# Fitting a minibinder to a SnoaL-like domain

How can a small protein cover exposed hydrophobic side chains while accommodating the acidic groups around them? That is the problem posed by this site on a SnoaL-like domain-containing protein from Ktedonobacter.

Target: MSVAENKKKVLALYKAFNERDLAEIEQVFAESFVDHSTPEQAVGPEGVRTYFAMLYDAIPDLRITIDDLVAEGDRVVIRTSWRGTYAESKEAVYRSMIQIFHVGQGKIQGEWNEGGDLLPKD

Starting binder, 63 residues: RRRRYDRIRLRPRRVDGKPYLFVYLEDEDGNVVKIHRIDPDGEITVFEVTRDDDGNIRIRRLR

Structure prediction before any mutation:
């Protein structure tokens, strides 16, 4: 797949995340997908779906905006801003994340990520 | 609106093979004062974290 197609795949992920389209989220990840920065997460789309569902429960209005995107070869590096309201405390929260996606055969095959903890913004 | 916590840390964890999202809520001094455990079906268990006079950490389930 081309660099442009790899970028589109990652952009589709974040669009689906913000739209709560779990079926589309599962379609973008390979069955062998591994989040190398989160070893507790199950391999493949099931692990992603489970984790995202718990995130949505914690922060029901959580949204991600893309701040930067750079791609070369089969890698897409993205810098994102995460904002929402933590449901139990009603506090507005924010964090910044950097993620490196491995995209191959039209699907996200792997991920590495670094990011800060959620900080209350009020 | 006043801030109740200075930091909210999200940590995926497995307990006996079951995936949870642990949420550590820290006060302005950097102490964890509450833990929320979110399971895959959306159930949230709340723990209170306190310190006694000797500095020992105590964790108590609230609900």

All structures and changes in binding here are computed, not measured. Each round edits the reference, the best design so far. Numbered positions belong to the binder, while names such as Y86 denote target residues.

## Round 1

What follows from R to Q at position 3 and R to K at position 7?

Result: The variant ranks worse and has no reliable pose. The original arginines touch target P120 and form a salt bridge with D117, respectively. Lysine keeps the charge, but may not reproduce arginine's geometry.

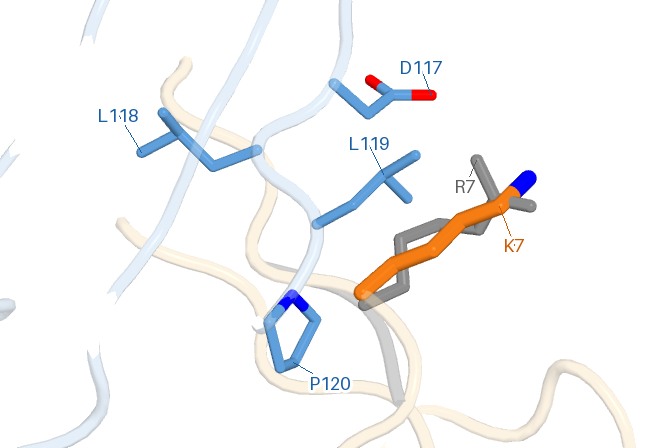
R to K at position 7 near target D117 and L119, with the old side chain gray, the new orange and the target blue. Dashes in these pictures mark polar contacts in a single prediction; the text goes by what most predictions agree on, which may be fewer bonds.

## Round 2

What do R to V at position 14 and I to F at position 38 do?

Result: The modelled interface improves greatly, and this becomes the reference. Valine still touches target E40, hydrogen bonding through its backbone. Phenylalanine gives up M54, keeps A58 and adds D57 and Y86. Aromatic packing may help, though neither edit is isolated.

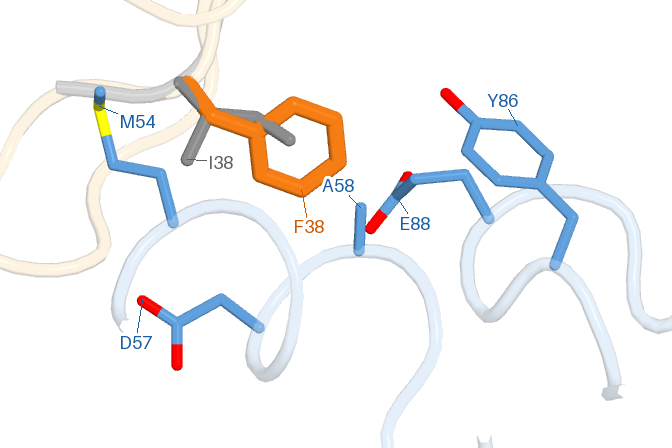
I to F at position 38 among target M54, D57, A58 and Y86.

## Round 3

How do P to V at position 12, L to F at 25 and P to L at 40 fare?

Result: They rank far worse, leaving the binder's placement uncertain. The prolines had rested against target T38 and Y51 (position 12) and T50 and M54 (position 40), while the leucine grazed Y86. No single cause stands out.

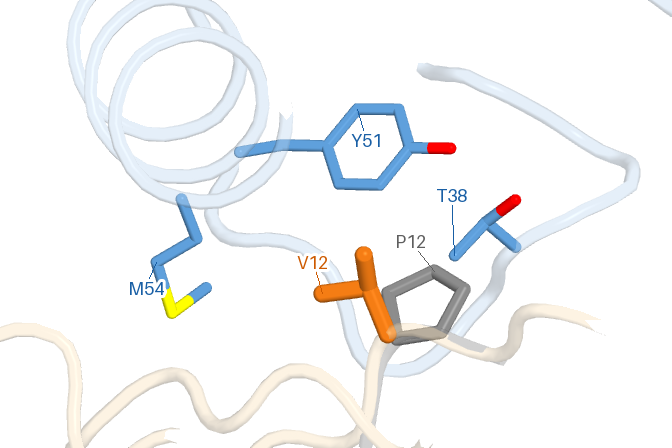
P to V at position 12, overlaid on the earlier pose, near target T38 and Y51.

## Round 4

What about K to I at position 18 and V to F at 23?

Result: The ranking is essentially unchanged, so the reference stays. Position 18 makes no lasting contact either way. Phenylalanine extends from target Y86 to A58 and L118, but position 10 loses L118 and position 40 loses T50, perhaps cancelling the gain.

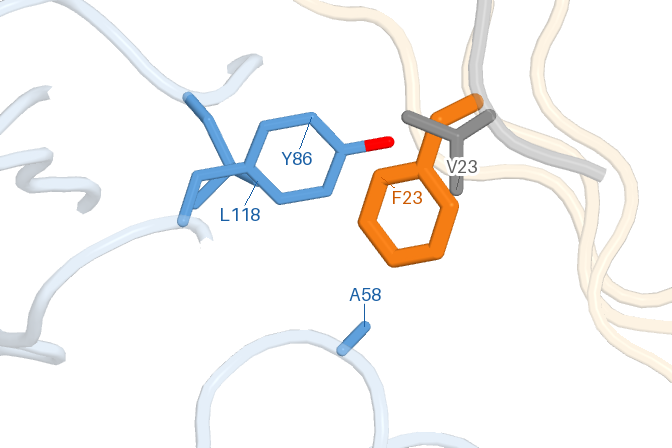
V to F at position 23 beside target A58, Y86 and L118.

## Round 5

What happens with D to L at position 6 and R to Y at 11?

Result: The predicted effect is negative. Position 6 only brushes target L119 and P120, before and after. Uncharged tyrosine loses arginine's salt bridge to D117, a plausible cause.

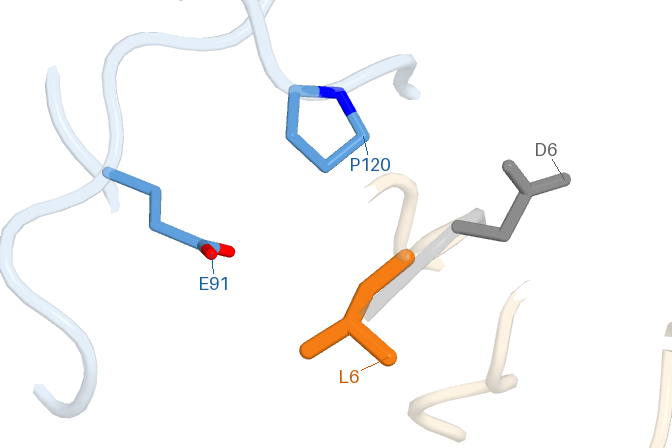
D to L at position 6 near target E91 and P120.

## Round 6

What comes of Y to H at position 5, V to G at 14, L to V at 25 and F to Y at 38?

Result: The modelled interface deteriorates sharply, with no dependable pose. The replaced residues met target S89, E40, Y86 (lightly) and the A58 patch, respectively. Glycine may loosen its strand, or the added hydroxyl may fit poorly.

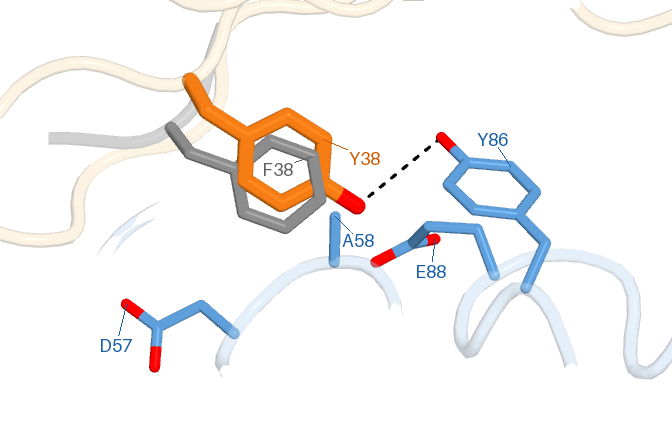
F to Y at position 38 among target D57, A58, Y86 and E88.

## Round 7

How does V to F at position 23 fare with I to V at 44?

Result: The pair ranks level with the reference and is not kept. Phenylalanine again reaches target A58 and L118, and position 44 retains E88. Position 3 gains P120 and position 38 gains E88, but position 14 loses its hydrogen bond to E40.

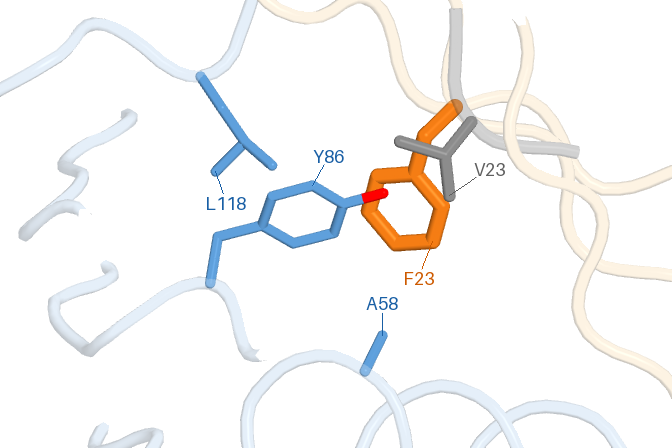
V to F at position 23 with target A58, Y86 and L118.

## Round 8

What if R to Q at position 4 and D to N at 41 accompany V to F at 23 and I to V at 44?

Result: The set is predicted to improve binding and becomes the reference. Positions 23 and 44 behave as in round 7, suggesting that the two added edits tip the balance. The contacts do not explain how: position 41 has no steady partner, and positions 4 and 11 lose salt bridges to target E91 and D117.

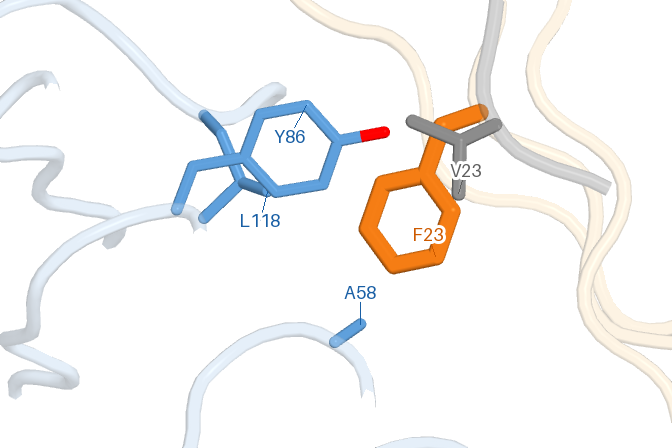
V to F at position 23 alongside target A58, Y86 and L118.

## Round 9

What follows from F to V at position 23, K to V at 34, H to I at 36 and V to I at 44?

Result: The variant ranks much worse and cannot be placed reliably. Isoleucine cannot make histidine's hydrogen bond to target Y86, and valine at position 23 offers less surface. Either may contribute.

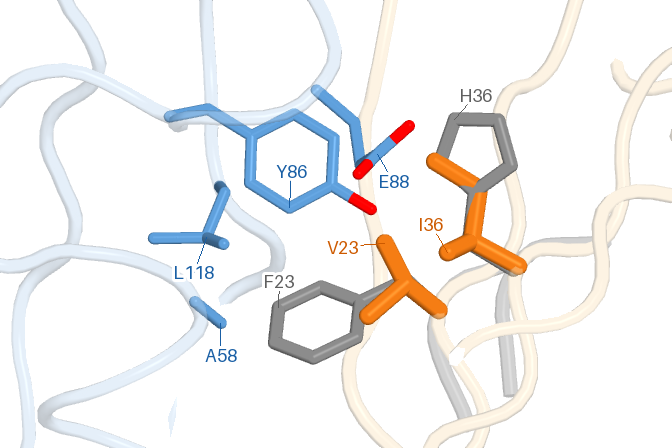
F to V at position 23 and H to I at 36, overlaid on the earlier pose, near target Y86 and E88.

## Round 10

What do I to L at position 8, R to E at 9, R to I at 11 and L to F at 21 do?

Result: They are expected to reduce affinity greatly, and the pose is unresolved. Replacing both arginines puts a negative charge near target D117, inviting repulsion. Phenylalanine may also crowd Y51, M54 and L55, where leucine sat.

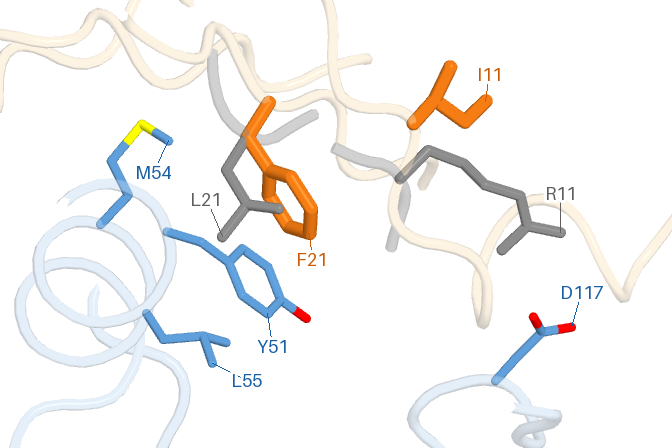
L to F at position 21 and R to I at 11, overlaid on the earlier pose, near target M54 and D117.

## Round 11

How do P to G at position 19 and V to I at 44 fare?

Result: The predicted effect is strongly negative. Proline lay against target T50, whereas glycine merely skims M54, and position 14 loses its hydrogen bond to E40. Position 44 keeps E88, so lost packing and rigidity at position 19 seem the likelier cause.

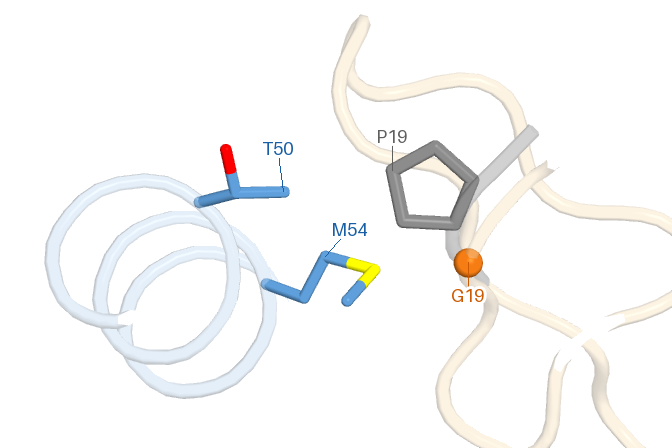
P to G at position 19 beside target T50 and M54.

## Round 12

What about L to G at position 10, F to L at 23, P to Q at 40 and V to I at 46?

Result: The design ranks worse. Position 10 loses its light contacts, position 23 keeps only target Y86, and position 40 loosens from T50 and M54. Position 46 still grazes E88. Thinner hydrophobic packing seems to outweigh new hydrogen bonds from position 5 to S89 and E91.

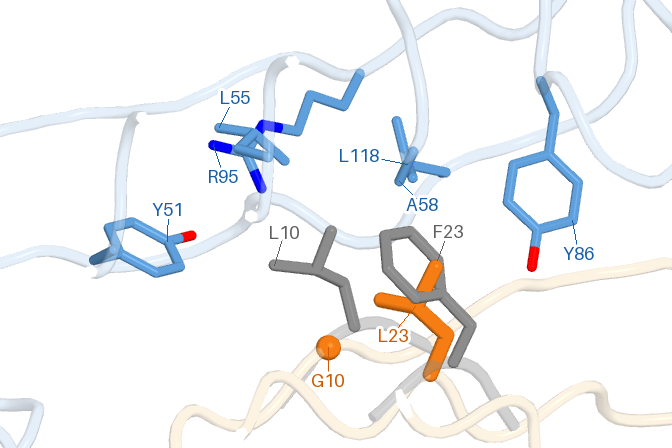
F to L at position 23 and L to G at 10 near target L55, Y86 and L118.

## Round 13

What happens with R to K at position 1, R to A at 7 and I to P at 8?

Result: These are predicted to impair binding severely, and no trustworthy pose emerges. Alanine cannot form the salt bridge to target D117. Proline lacks an amide hydrogen and distorts strands, probably disrupting position 8's backbone pairing with L118.

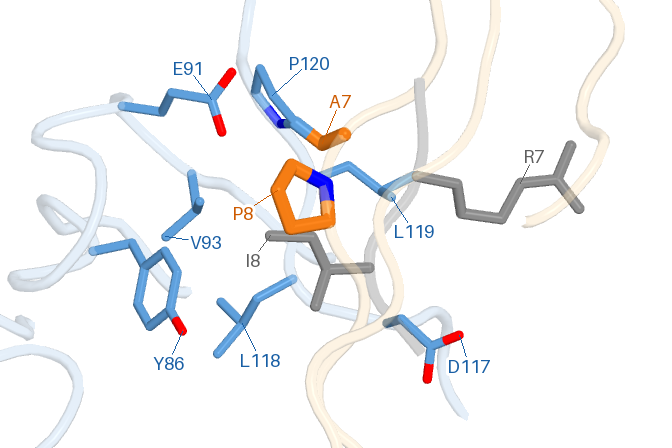
I to P at position 8 and R to A at 7 near target D117 and L118.

## Round 14

What comes of R to Y at position 13 and V to A at 14?

Result: The pair ranks far worse, with the docking left in doubt. Both original residues met target E40, arginine only lightly. Losing a positive charge there, or valine's packing and preference for strands, could be responsible.

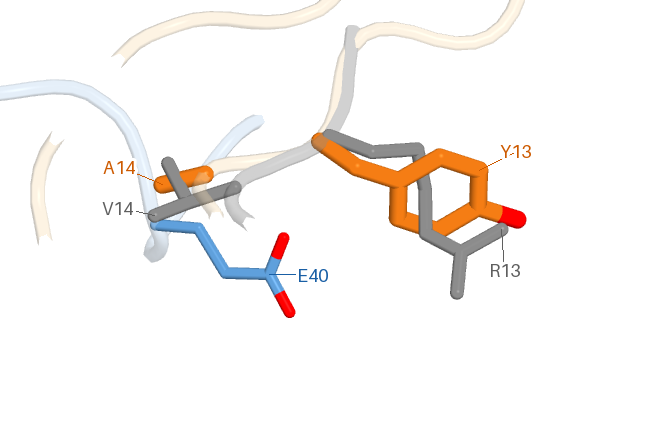
V to A at position 14 and R to Y at 13, overlaid on the earlier pose, beside target E40.

## Round 15

What do P to F at position 12, P to T at 40 and I to P at 57 do?

Result: They are expected to enhance affinity, and the reference now includes them. Phenylalanine keeps target T38 and Y51 and adds E40, Q41, T50 and M54. Threonine only grazes T50 and M54, and position 57 has no steady contact. The ring's broad coverage is the likeliest explanation, though it is not tested alone.

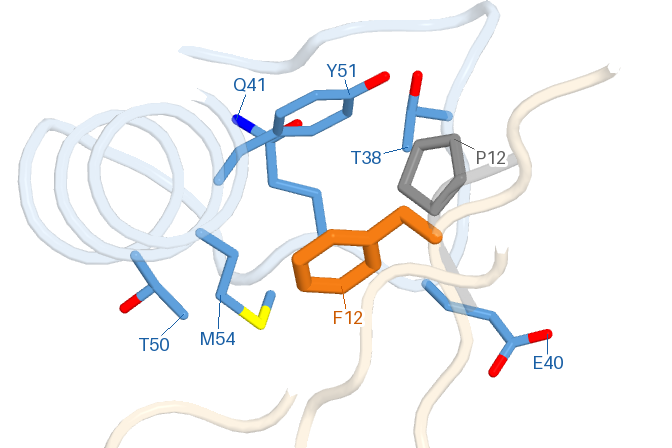
P to F at position 12 among target T38, E40, Q41, T50, Y51 and M54.

## Round 16

How do R to N at position 1, Y to E at 20 and F to I at 23 fare?

Result: The modelled interface deteriorates. Position 1 loses a salt bridge to target D122, and position 23 loses A58 and L118. Position 20 stays marginal to M54, but its new charge may suit this acidic site poorly.

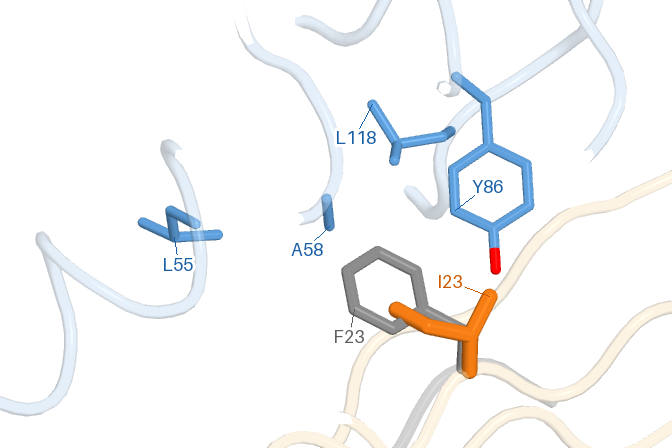
F to I at position 23 near target L55, A58, Y86 and L118.

## Round 17

What follows from R to M at position 13, L to E at 21 and L to W at 25?

Result: The variant ranks much worse. Methionine loses the salt bridge to target E40. Glutamate loses L55 and sets a charge against Y51 and M54, which is probably costly. Tryptophan sits more firmly on Y86, but position 8 loses that contact.

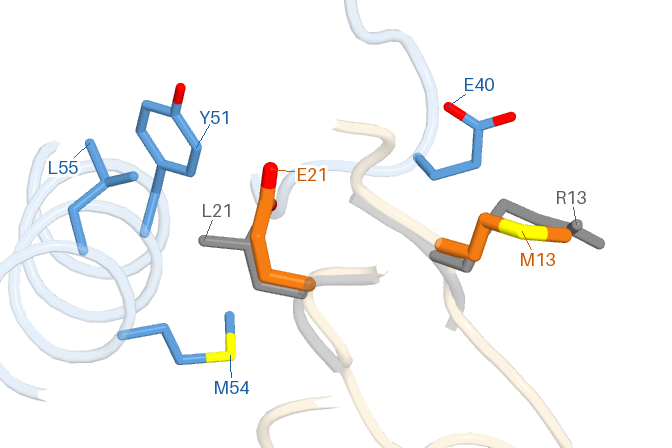
L to E at position 21 and R to M at 13 near target E40, Y51, M54 and L55.

## What this target wants

The best design, from round 15, carries the edits of rounds 2, 8 and 15. It ranks far better than the start and has a confidently predicted interface.

Final binder: RRRQYDRIRLRFRVVDGKPYLFFYLEDEDGNVVKIHRFDTNGEVTVFEVTRDDDGNPRIRRLR

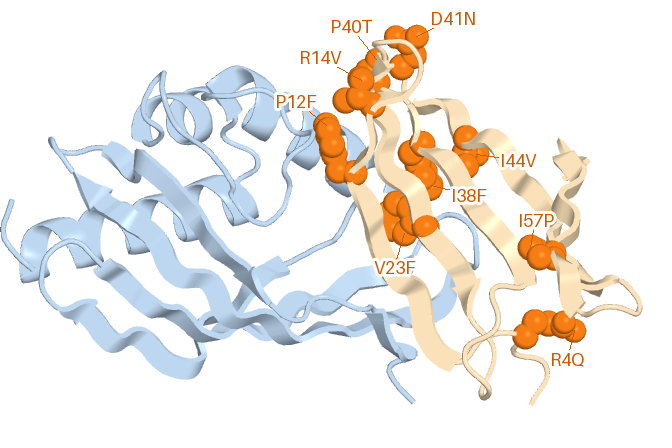
The final complex, with the target pale blue, the binder pale orange and the changed side chains as orange spheres.

The predictions favor a hydrophobic center: phenylalanine at position 12 against target Y51 and M54, leucine at 21 against L55, and phenylalanine at 38 against A58 and Y86. Phenylalanine at 23 adds coverage, though it brings a gain only alongside other edits.

They also favor keeping isoleucine at position 8, paired with the backbone of target L118, valine at 14 by E40, proline at 19 on T50 and histidine at 36, hydrogen bonded to Y86. Around the rim, arginines at positions 1 and 3 meet D122, while those at 7, 13 and 63 meet D117, E40 and E88, although not every salt bridge proves necessary.

The predictions disfavor acids in the hydrophobic center or beside target D117, glycine at contacting strand positions, and proline at position 8. Because every round combines edits, these preferences remain inferences.